User: The target is the transcriptional regulator MraZ from Alphaproteobacteria.

Target sequence: MFLSTFMMKMDKKGRISVPAPWRAHLSEEGFDGFIAFPSISHDAIDARGAKAFNALMDKLQADTQAKAGTFEAELFADGDNPAAYLSSIAVEVAYDGEGRLSLPPPLKSVLGECEQVAFVGRHGFFQIWSDQAWARQSQAERNAFRSRVMAHRGGSA

Starting minibinder: SERKAFLDRAERIAEAYLRENGASEEDLAELRRIFARFRRKGFPREFVLASAYLFAFLVLNGR

Backbone model:
Amino acid sequence: MFLSTFMMKMDKKGRISVPAPWRAHLSEEGFDGFIAFPSISHDAIDARGAKAFNALMDKLQADTQAKAGTFEAELFADGDNPAAYLSSIAVEVAYDGEGRLSLPPPLKSVLGECEQVAFVGRHGFFQIWSDQAWARQSQAERNAFRSRVMAHRGGSA
Amino acid sequence: SERKAFLDRAERIAEAYLRENGASEEDLAELRRIFARFRRKGFPREFVLASAYLFAFLVLNGR
Repeated sequence: MFLSTFMMKMDKKGRISVPAPWRAHLSEEGFDGFIAFPSISHDAIDARGAKAFNALMDKLQADTQAKAGTFEAELFADGDNPAAYLSSIAVEVAYDGEGRLSLPPPLKSVLGECEQVAFVGRHGFFQIWSDQAWARQSQAERNAFRSRVMAHRGGSA
Repeated sequence: SERKAFLDRAERIAEAYLRENGASEEDLAELRRIFARFRRKGFPREFVLASAYLFAFLVLNGR
């Protein structure tokens, strides 16, 4: 599982380090690396270990079976499905013995130019953000939480 | 353009599905924000389609 937020500086070669606490878990899931794709909602990268990625694909496949395939059939061409498409755009990123990696261009372009990134734990997966994008997002998340707490006190307390 | 038509169709399909399955107006607003982002960024068609499905899956199974 992936907990905490780690700020990692990009070196002069454009490499970043995976947080040391996460490496044993990633390795146990299949390899020294992760599988990643762009976030659907944010200028961030969604990433997870190989086992977790396969589990997501299995859940998507089971979901299409449960819906009798009508939504999938309307959205996708014959013979295609969400798991297949997501697998086709997902990128395998490996890190070296010191935990360093280079982001492939499709993922690096999501972050833009930055000298520091945030590795943000989301329990079963993690995200990679530029420091500027994470500063904005983390403030927005705190504000939204505060608003819900205030509404809870005003509405239900 | 062909990309615009593609994005409009994908969004319409996902919206109709979410409405039929009881998604809130807040969820539908989020879908519109996601597709507005897709229009600004040059994501591959496969990512757009997978993302539309994944969003609907998360909304309906994460309530």

All structures and binding effects here are computed predictions, not measurements.

The first trial changes binder Phe47 to Ala. Phe47 rests against target Pro38, Ile40 and Ile89. What happens?

Model: The edit is predicted to diminish binding. Ala47 touches only target Tyr85, and binder Arg37 loses some hydrogen bonds to the target backbone. A methyl group probably cannot cover the nonpolar patch that the ring fills.

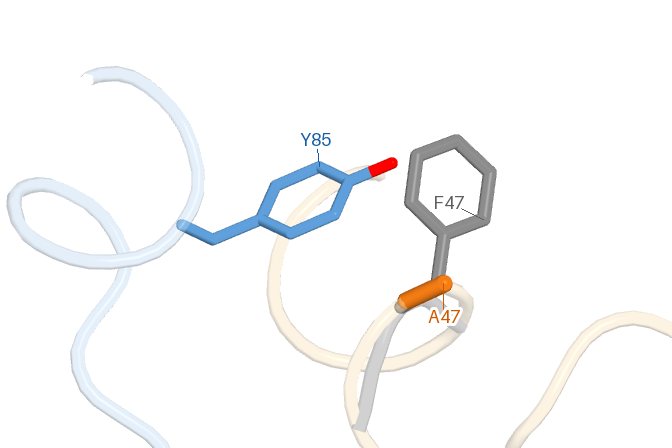
Phe47 to Ala near target Tyr85, with the old binder laid onto the new pose; close-ups show old side chains gray, new ones orange and target residues blue. Dashes in these pictures mark polar contacts in a single prediction; the text goes by what most predictions agree on, which may be fewer bonds.

User: What about Phe47 to Leu, at that same patch?

Model: This is predicted to diminish binding sharply. The binder shifts, Leu47 reaches only target Tyr85, and Arg37 again loses backbone bonds. Being hydrophobic seems insufficient here, so the ring's shape probably matters.

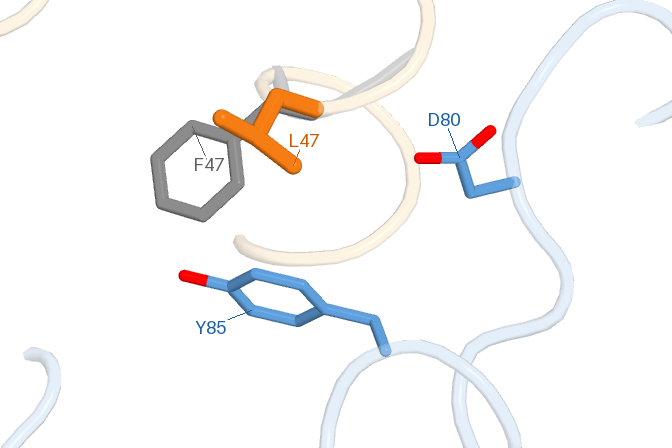
Phe47 to Leu near target Asp80 and Tyr85, with the old binder laid onto the new pose.

User: Arg37, in the binder's second helix, hydrogen-bonds to the backbone of target Ser39, Ile40 and His42 and forms a salt bridge with Asp43. How does Arg37 to Gln fare?

Model: It is predicted to diminish binding greatly, leaving no reliable pose. Glutamine is shorter and neutral, so it probably cannot bind both the loop's backbone and its acid.

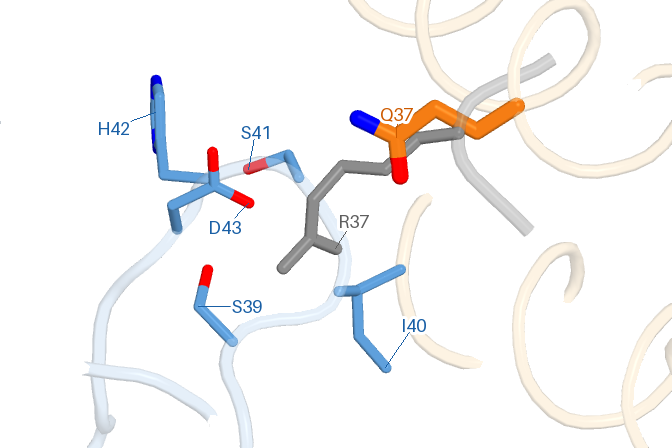
Arg37 to Gln beside the target loop from Ser39 to Asp43.

User: Next come Ala10 to Glu, Leu49 to Ser and Asn61 to Phe together. Ala10 grazes target Leu75, Leu49 contacts Leu75, Phe76 and Tyr85, and Asn61 brushes Asp63.

Model: The combination is predicted to diminish binding severely, and no convincing complex emerges. Polar groups beside target Leu75 could be costly, but no single edit can be blamed.

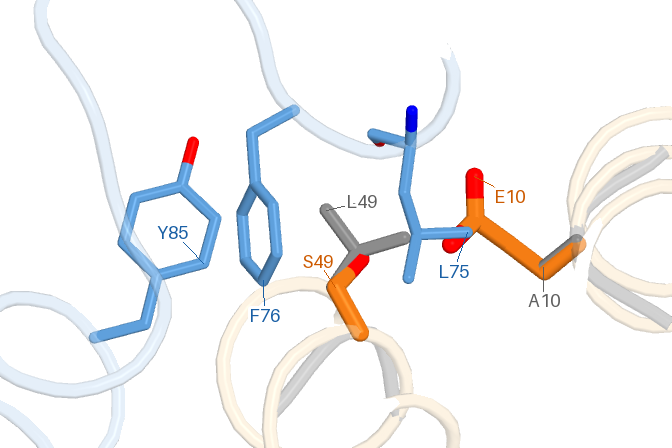
Leu49 to Ser and Ala10 to Glu, laid onto the earlier pose near target Leu75, Phe76 and Tyr85.

User: Ser51, in the binder's third helix, sits against target Ile40. What does Ser51 to Ala do?

Model: It is predicted to boost binding, and this design becomes the current lead. Ala51 touches the same Ile40, so the contacts alone do not explain the gain. Alanine favors helices, and removing a hydroxyl beside a nonpolar side chain may also help.

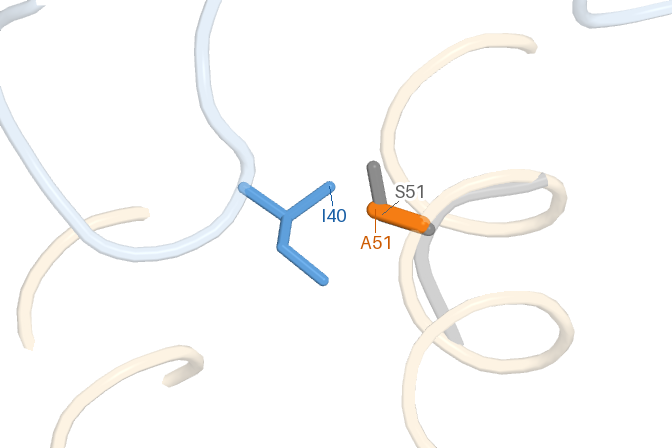
Ser51 to Ala beside target Ile40.

User: And Ala52 to Ile? That alanine only skims target Leu75.

Model: Against the current lead, it is predicted to diminish binding substantially. Ile52 meets target Phe71, while neighboring binder Tyr53 loses its packing against target Asp63 and Leu75. The branched side chain may crowd the helix out of its best fit.

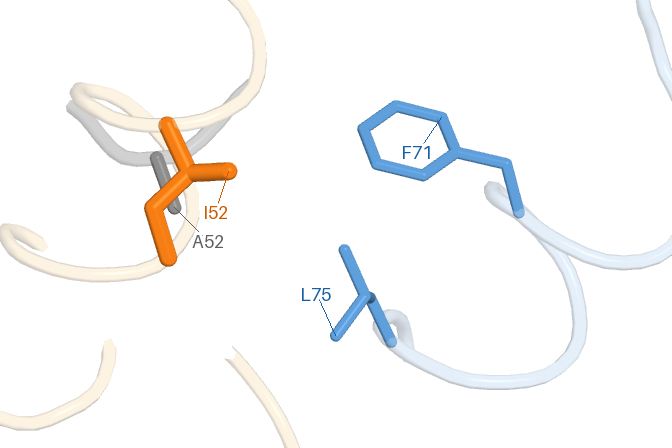
Ala52 to Ile near target Phe71 and Leu75.

User: Another trial combines Glu30 to Asn, Leu49 to Phe and Leu54 to Met. Glu30 hydrogen-bonds to target Ser41, Leu49 lies against Leu75, Phe76 and Tyr85, and Leu54 touches Leu60.

Model: Together they are predicted to diminish binding markedly. Asn30 has no stable partner, Phe49 keeps only target Leu75, and Met54 moves to target Phe37, Ile40 and Leu56. Either the lost bond or the altered packing could be responsible.

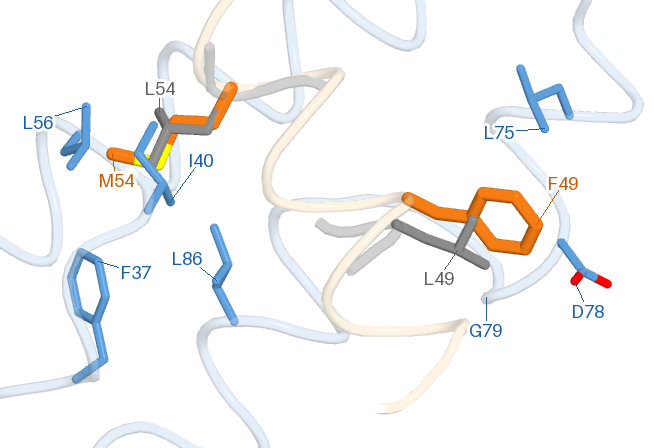
Leu54 to Met and Leu49 to Phe among target residues including Phe37, Ile40, Leu56 and Leu75.

User: What about Ala51 to Trp, Ala52 to Trp and Ala56 to Ile? These alanines touch target Ile40, Leu75 (lightly) and Phe71, respectively.

Model: With no credible pose remaining, the set is predicted to diminish binding heavily. The helix probably lies too close to the target for so much bulk, though the edits' separate effects are unknown.

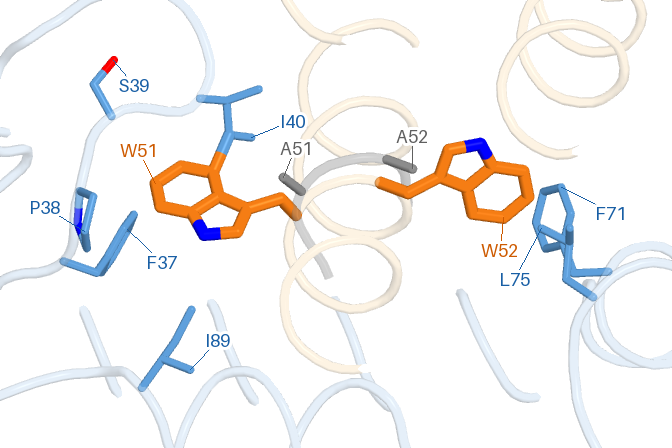
Ala51 to Trp and Ala52 to Trp near target residues including Ile40, Phe71 and Leu75.

User: Arg37 holds the target loop from Ser39 to Asp43. How does Arg37 to Asn compare with the current lead?

Model: It is predicted to diminish binding steeply. Asn37 hardly reaches target Asp43, and the backbone bonds are gone. Together with the glutamine result, this suggests the site needs arginine's length, charge and hydrogen-bond donors.

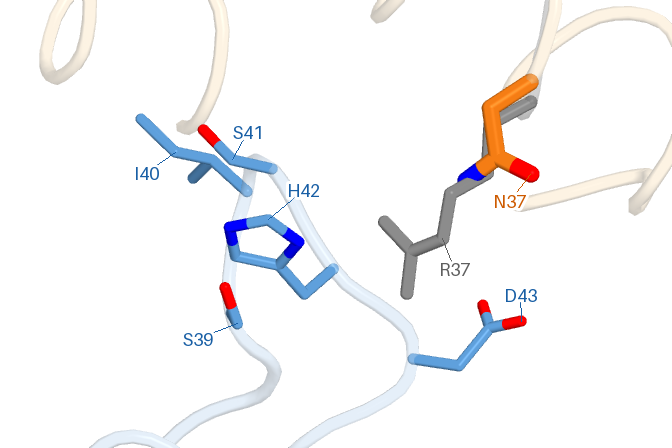
Arg37 to Asn beside the target loop from Ser39 to Asp43.

User: Now Ile13 to Ala, Ala51 to Arg and Leu54 to Met. Ile13, in the binder's first helix, contacts target Phe71, Glu74 and Leu75, while Ala51 meets Ile40 and Leu54 meets Leu60.

Model: These edits are predicted to diminish binding drastically, and the binder cannot be placed with confidence. A long, charged side chain against target Ile40 is a plausible cause, but the other edits may contribute.

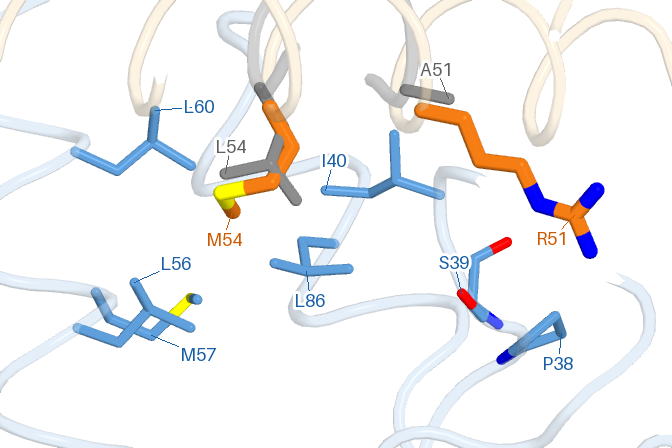
Leu54 to Met and Ala51 to Arg near target residues including Ile40, Leu56 and Leu60.

User: What if Phe47, over target Pro38, Ile40 and Ile89, changes to Glu?

Model: That is predicted to diminish binding. The pose moves, and Glu47 contacts only target Tyr85. Alanine, leucine and glutamate all abandon the patch, which points to a need for the ring, although the contacts do not explain why leucine fares worst.

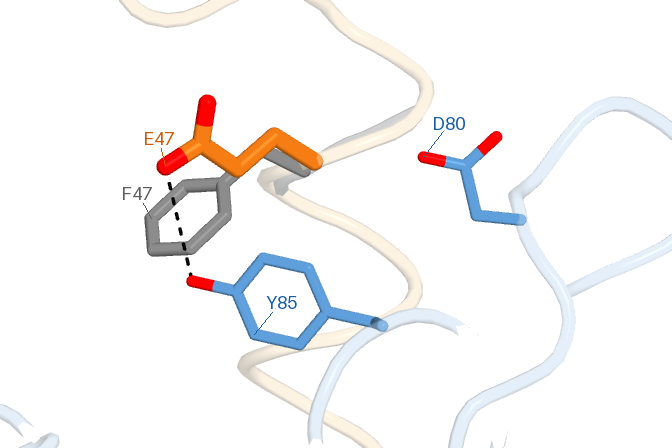
Phe47 to Glu near target Asp80 and Tyr85, with the old binder laid onto the new pose.

User: Binder Tyr53 nestles among target Leu60, Phe71, Glu72, Leu75, Phe76 and Pro82, and hydrogen-bonds to Asp63 and the Thr64 backbone. What follows from Tyr53 to Glu?

Model: The edit is predicted to diminish binding strongly. Glu53 keeps target Phe71, Phe76 and Pro82 and bonds to the Glu72 backbone, but loses Leu60, Asp63, Thr64 and Leu75. It probably underfills this largely nonpolar pocket while burying a charge.

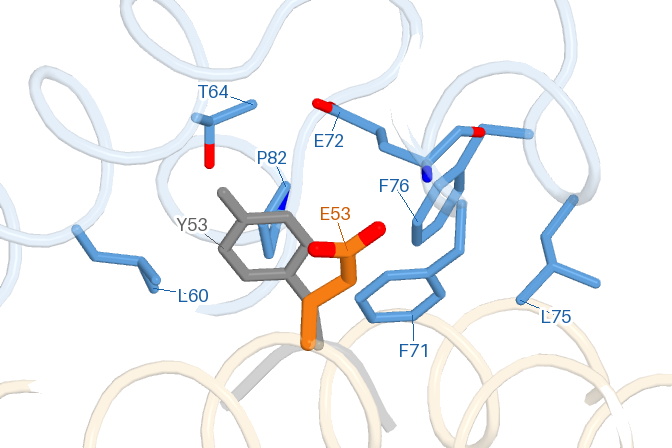
Tyr53 to Glu among target residues including Leu60, Thr64, Phe71 and Phe76.

User: And Leu49 to Ala, where the leucine contacts target Leu75, Phe76 and Tyr85?

Model: This one is predicted to boost binding, so the current lead now carries Ala49 and Ala51. Ala49 retains target Leu75 and Phe76. Binder Phe47 gains target Tyr85, binder Ala50 gains Phe76, and Tyr53 adds a hydrogen bond to Thr64. The smaller side chain may let the helix settle more snugly.

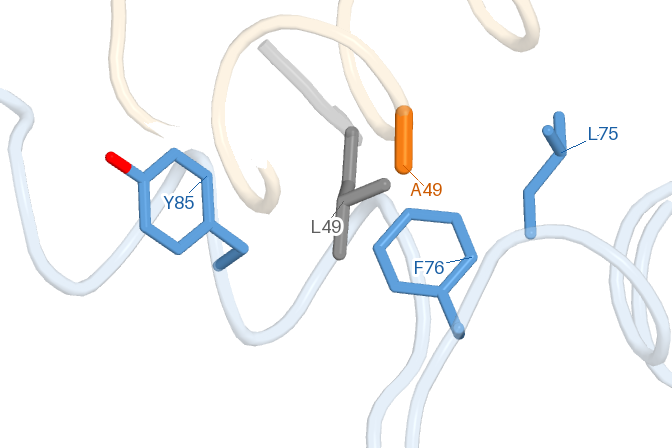
Leu49 to Ala beside target Leu75, Phe76 and Tyr85.

User: Binder Phe57 leans on target Lys59, Leu60 and Asp63. What does Phe57 to His do?

Model: It is predicted to diminish binding considerably. His57 keeps target Lys59 and Leu60 and hydrogen-bonds to Asp63, but binder Tyr17 loses its packing on target Lys67, and Phe47 loses Ile40. In this design, the new bond apparently does not offset the lost packing.

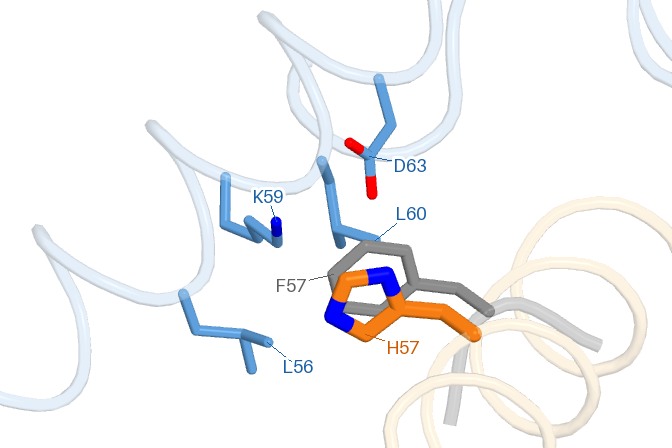
Phe57 to His near target Leu56, Lys59, Leu60 and Asp63.

User: How about Glu46 to Gly? Glu46 rests on target Tyr85.

Model: Predicted binding is essentially unchanged, and the current lead stays. Gly46 only grazes target Phe76 and Tyr85, while the backbone of binder Phe47 gains a hydrogen bond to Tyr85. The glutamate seems to contribute little.

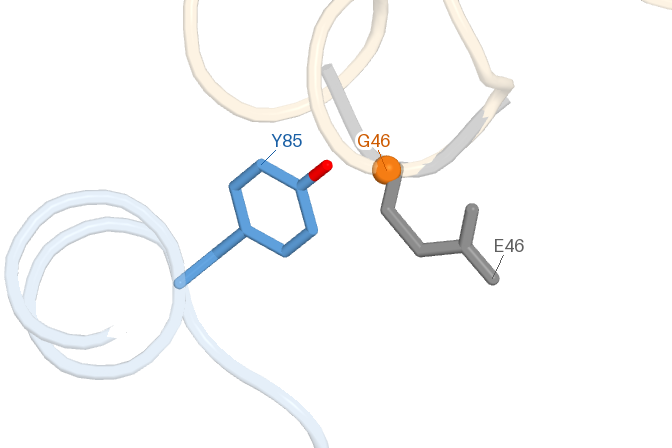
Glu46 to Gly beside target Tyr85.

User: Consider Ala10 to Glu, Glu30 to Asp and Ala56 to Gly. Ala10 brushes target Leu75, Glu30 now only skims Ser41, and Ala56 sits on Phe71.

Model: Jointly, they are predicted to diminish binding sharply. The pose shifts and Asp30 packs against target Ser41, but Glu10 lands near the like-charged target Asp78, and Gly56 loses Phe71. Repulsion and a less stable helix are both plausible causes.

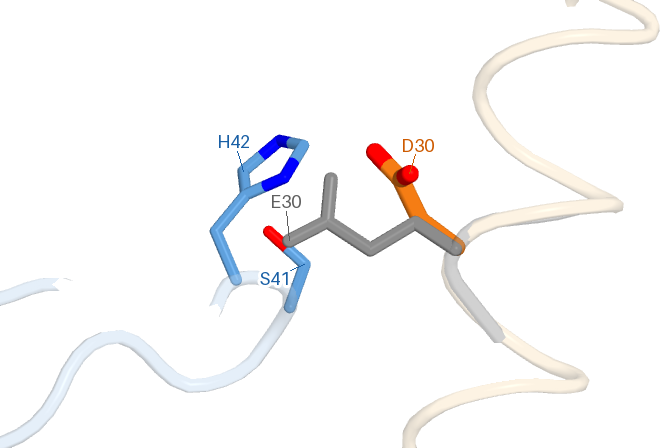
Glu30 to Asp near target Ser41 and His42, with the old binder laid onto the new pose.

User: What of Arg9 to Leu, Glu26 to Gln and Lys41 to Glu? Arg9 bonds to the backbone of target Glu74, while Glu26 and Lys41 form salt bridges with target Arg148 and Asp43, respectively.

Model: The trio is predicted to diminish binding greatly. Leu9 and Glu41 make no lasting contact, and Gln26 scarcely meets target Arg148. Losing these polar links probably matters, though their individual shares are unclear.

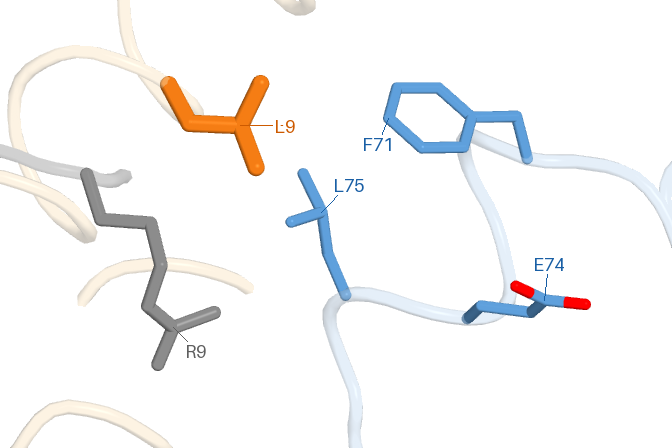
Arg9 to Leu near target Phe71, Glu74 and Leu75.

User: Next are Arg9 to Gln, Ile13 to Ala and Phe38 to Trp. Arg9 bonds to the target's Glu74 backbone, Ile13 covers Phe71, Glu74 and Leu75, and Phe38 grazes Ile40.

Model: They are predicted to diminish binding substantially. Gln9 keeps the backbone bond, and Trp38 both packs against target Ile40 and bonds to its backbone. However, Ala13 loses target Leu75, and Tyr53 loses a bond to Thr64. Thinner packing may outweigh the gains, but no edit is isolated.

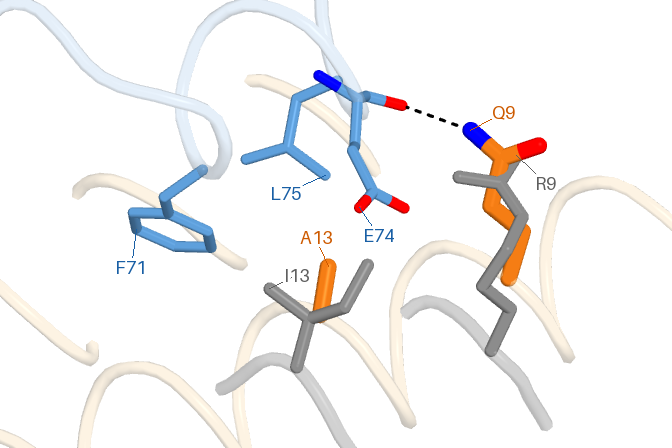
Ile13 to Ala and Arg9 to Gln near target Phe71, Glu74 and Leu75.

User: And Ala10 to Thr, Glu46 to Arg and Phe57 to His? Ala10 skims target Leu75, Glu46 rests on Tyr85, and Phe57 contacts Lys59, Leu60 and Asp63.

Model: This combination is predicted to boost binding and becomes the current lead. Thr10 still only brushes target Leu75. Arg46 keeps Tyr85 and adds a salt bridge with target Asp80, while His57 retains the phenylalanine's partners and hydrogen-bonds to Asp63. Since His57 alone is unfavorable, the gain seems to depend on its companions. The salt bridge is a likely contributor, but Arg46 is never tried alone.

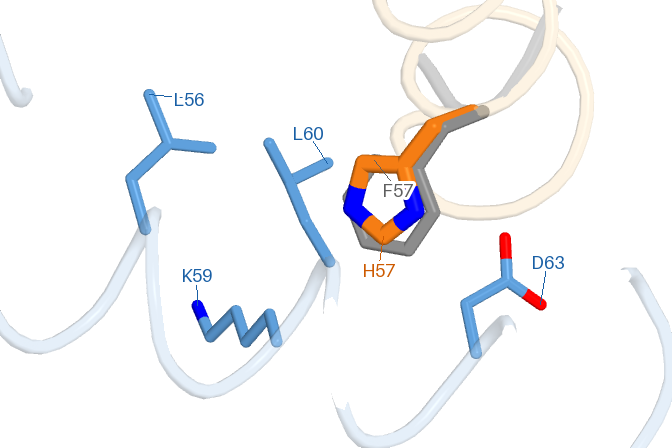
Phe57 to His near target Leu56, Lys59, Leu60 and Asp63.

User: Which design is best overall, and what does this target want from a binder?

Model: The best is that last design, with Ala10 to Thr, Glu46 to Arg, Leu49 to Ala, Ser51 to Ala and Phe57 to His. It is predicted to bind far better than the start, with a confidently modelled interface.

Final sequence: SERKAFLDRTERIAEAYLRENGASEEDLAELRRIFARFRRKGFPRRFVAAAAYLFAHLVLNGR

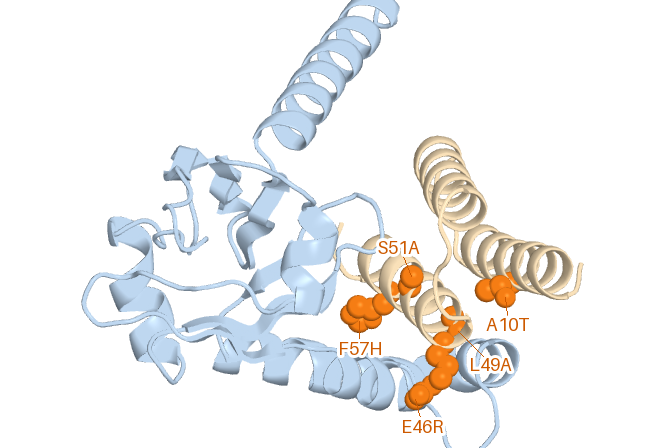
The final complex, with the target pale blue, the binder pale orange and side chains that differ from the start as orange spheres.

The predictions favor aromatic anchors on the binder's third helix: Phe47 over target Pro38, Ile40 and Ile89, and Tyr53 in the pocket lined by Leu60, Phe71 and Leu75. Around them they favor alanine at binder positions 49, 51 and 52, where the helix appears to fit closely. Binder Arg37 supplies the long, positive side chain that suits the target loop from Ser39 to Asp43.

Less certainly, since the evidence comes from combined edits, they favor nonpolar Ile13 and Ala56 against target Phe71, and opposite charges at the rim: binder Lys41, Arg46 and Glu26 facing target Asp43, Asp80 and Arg148. They disfavor shortening Arg37, replacing either aromatic anchor, adding bulk beside those anchors, and introducing His57 on its own.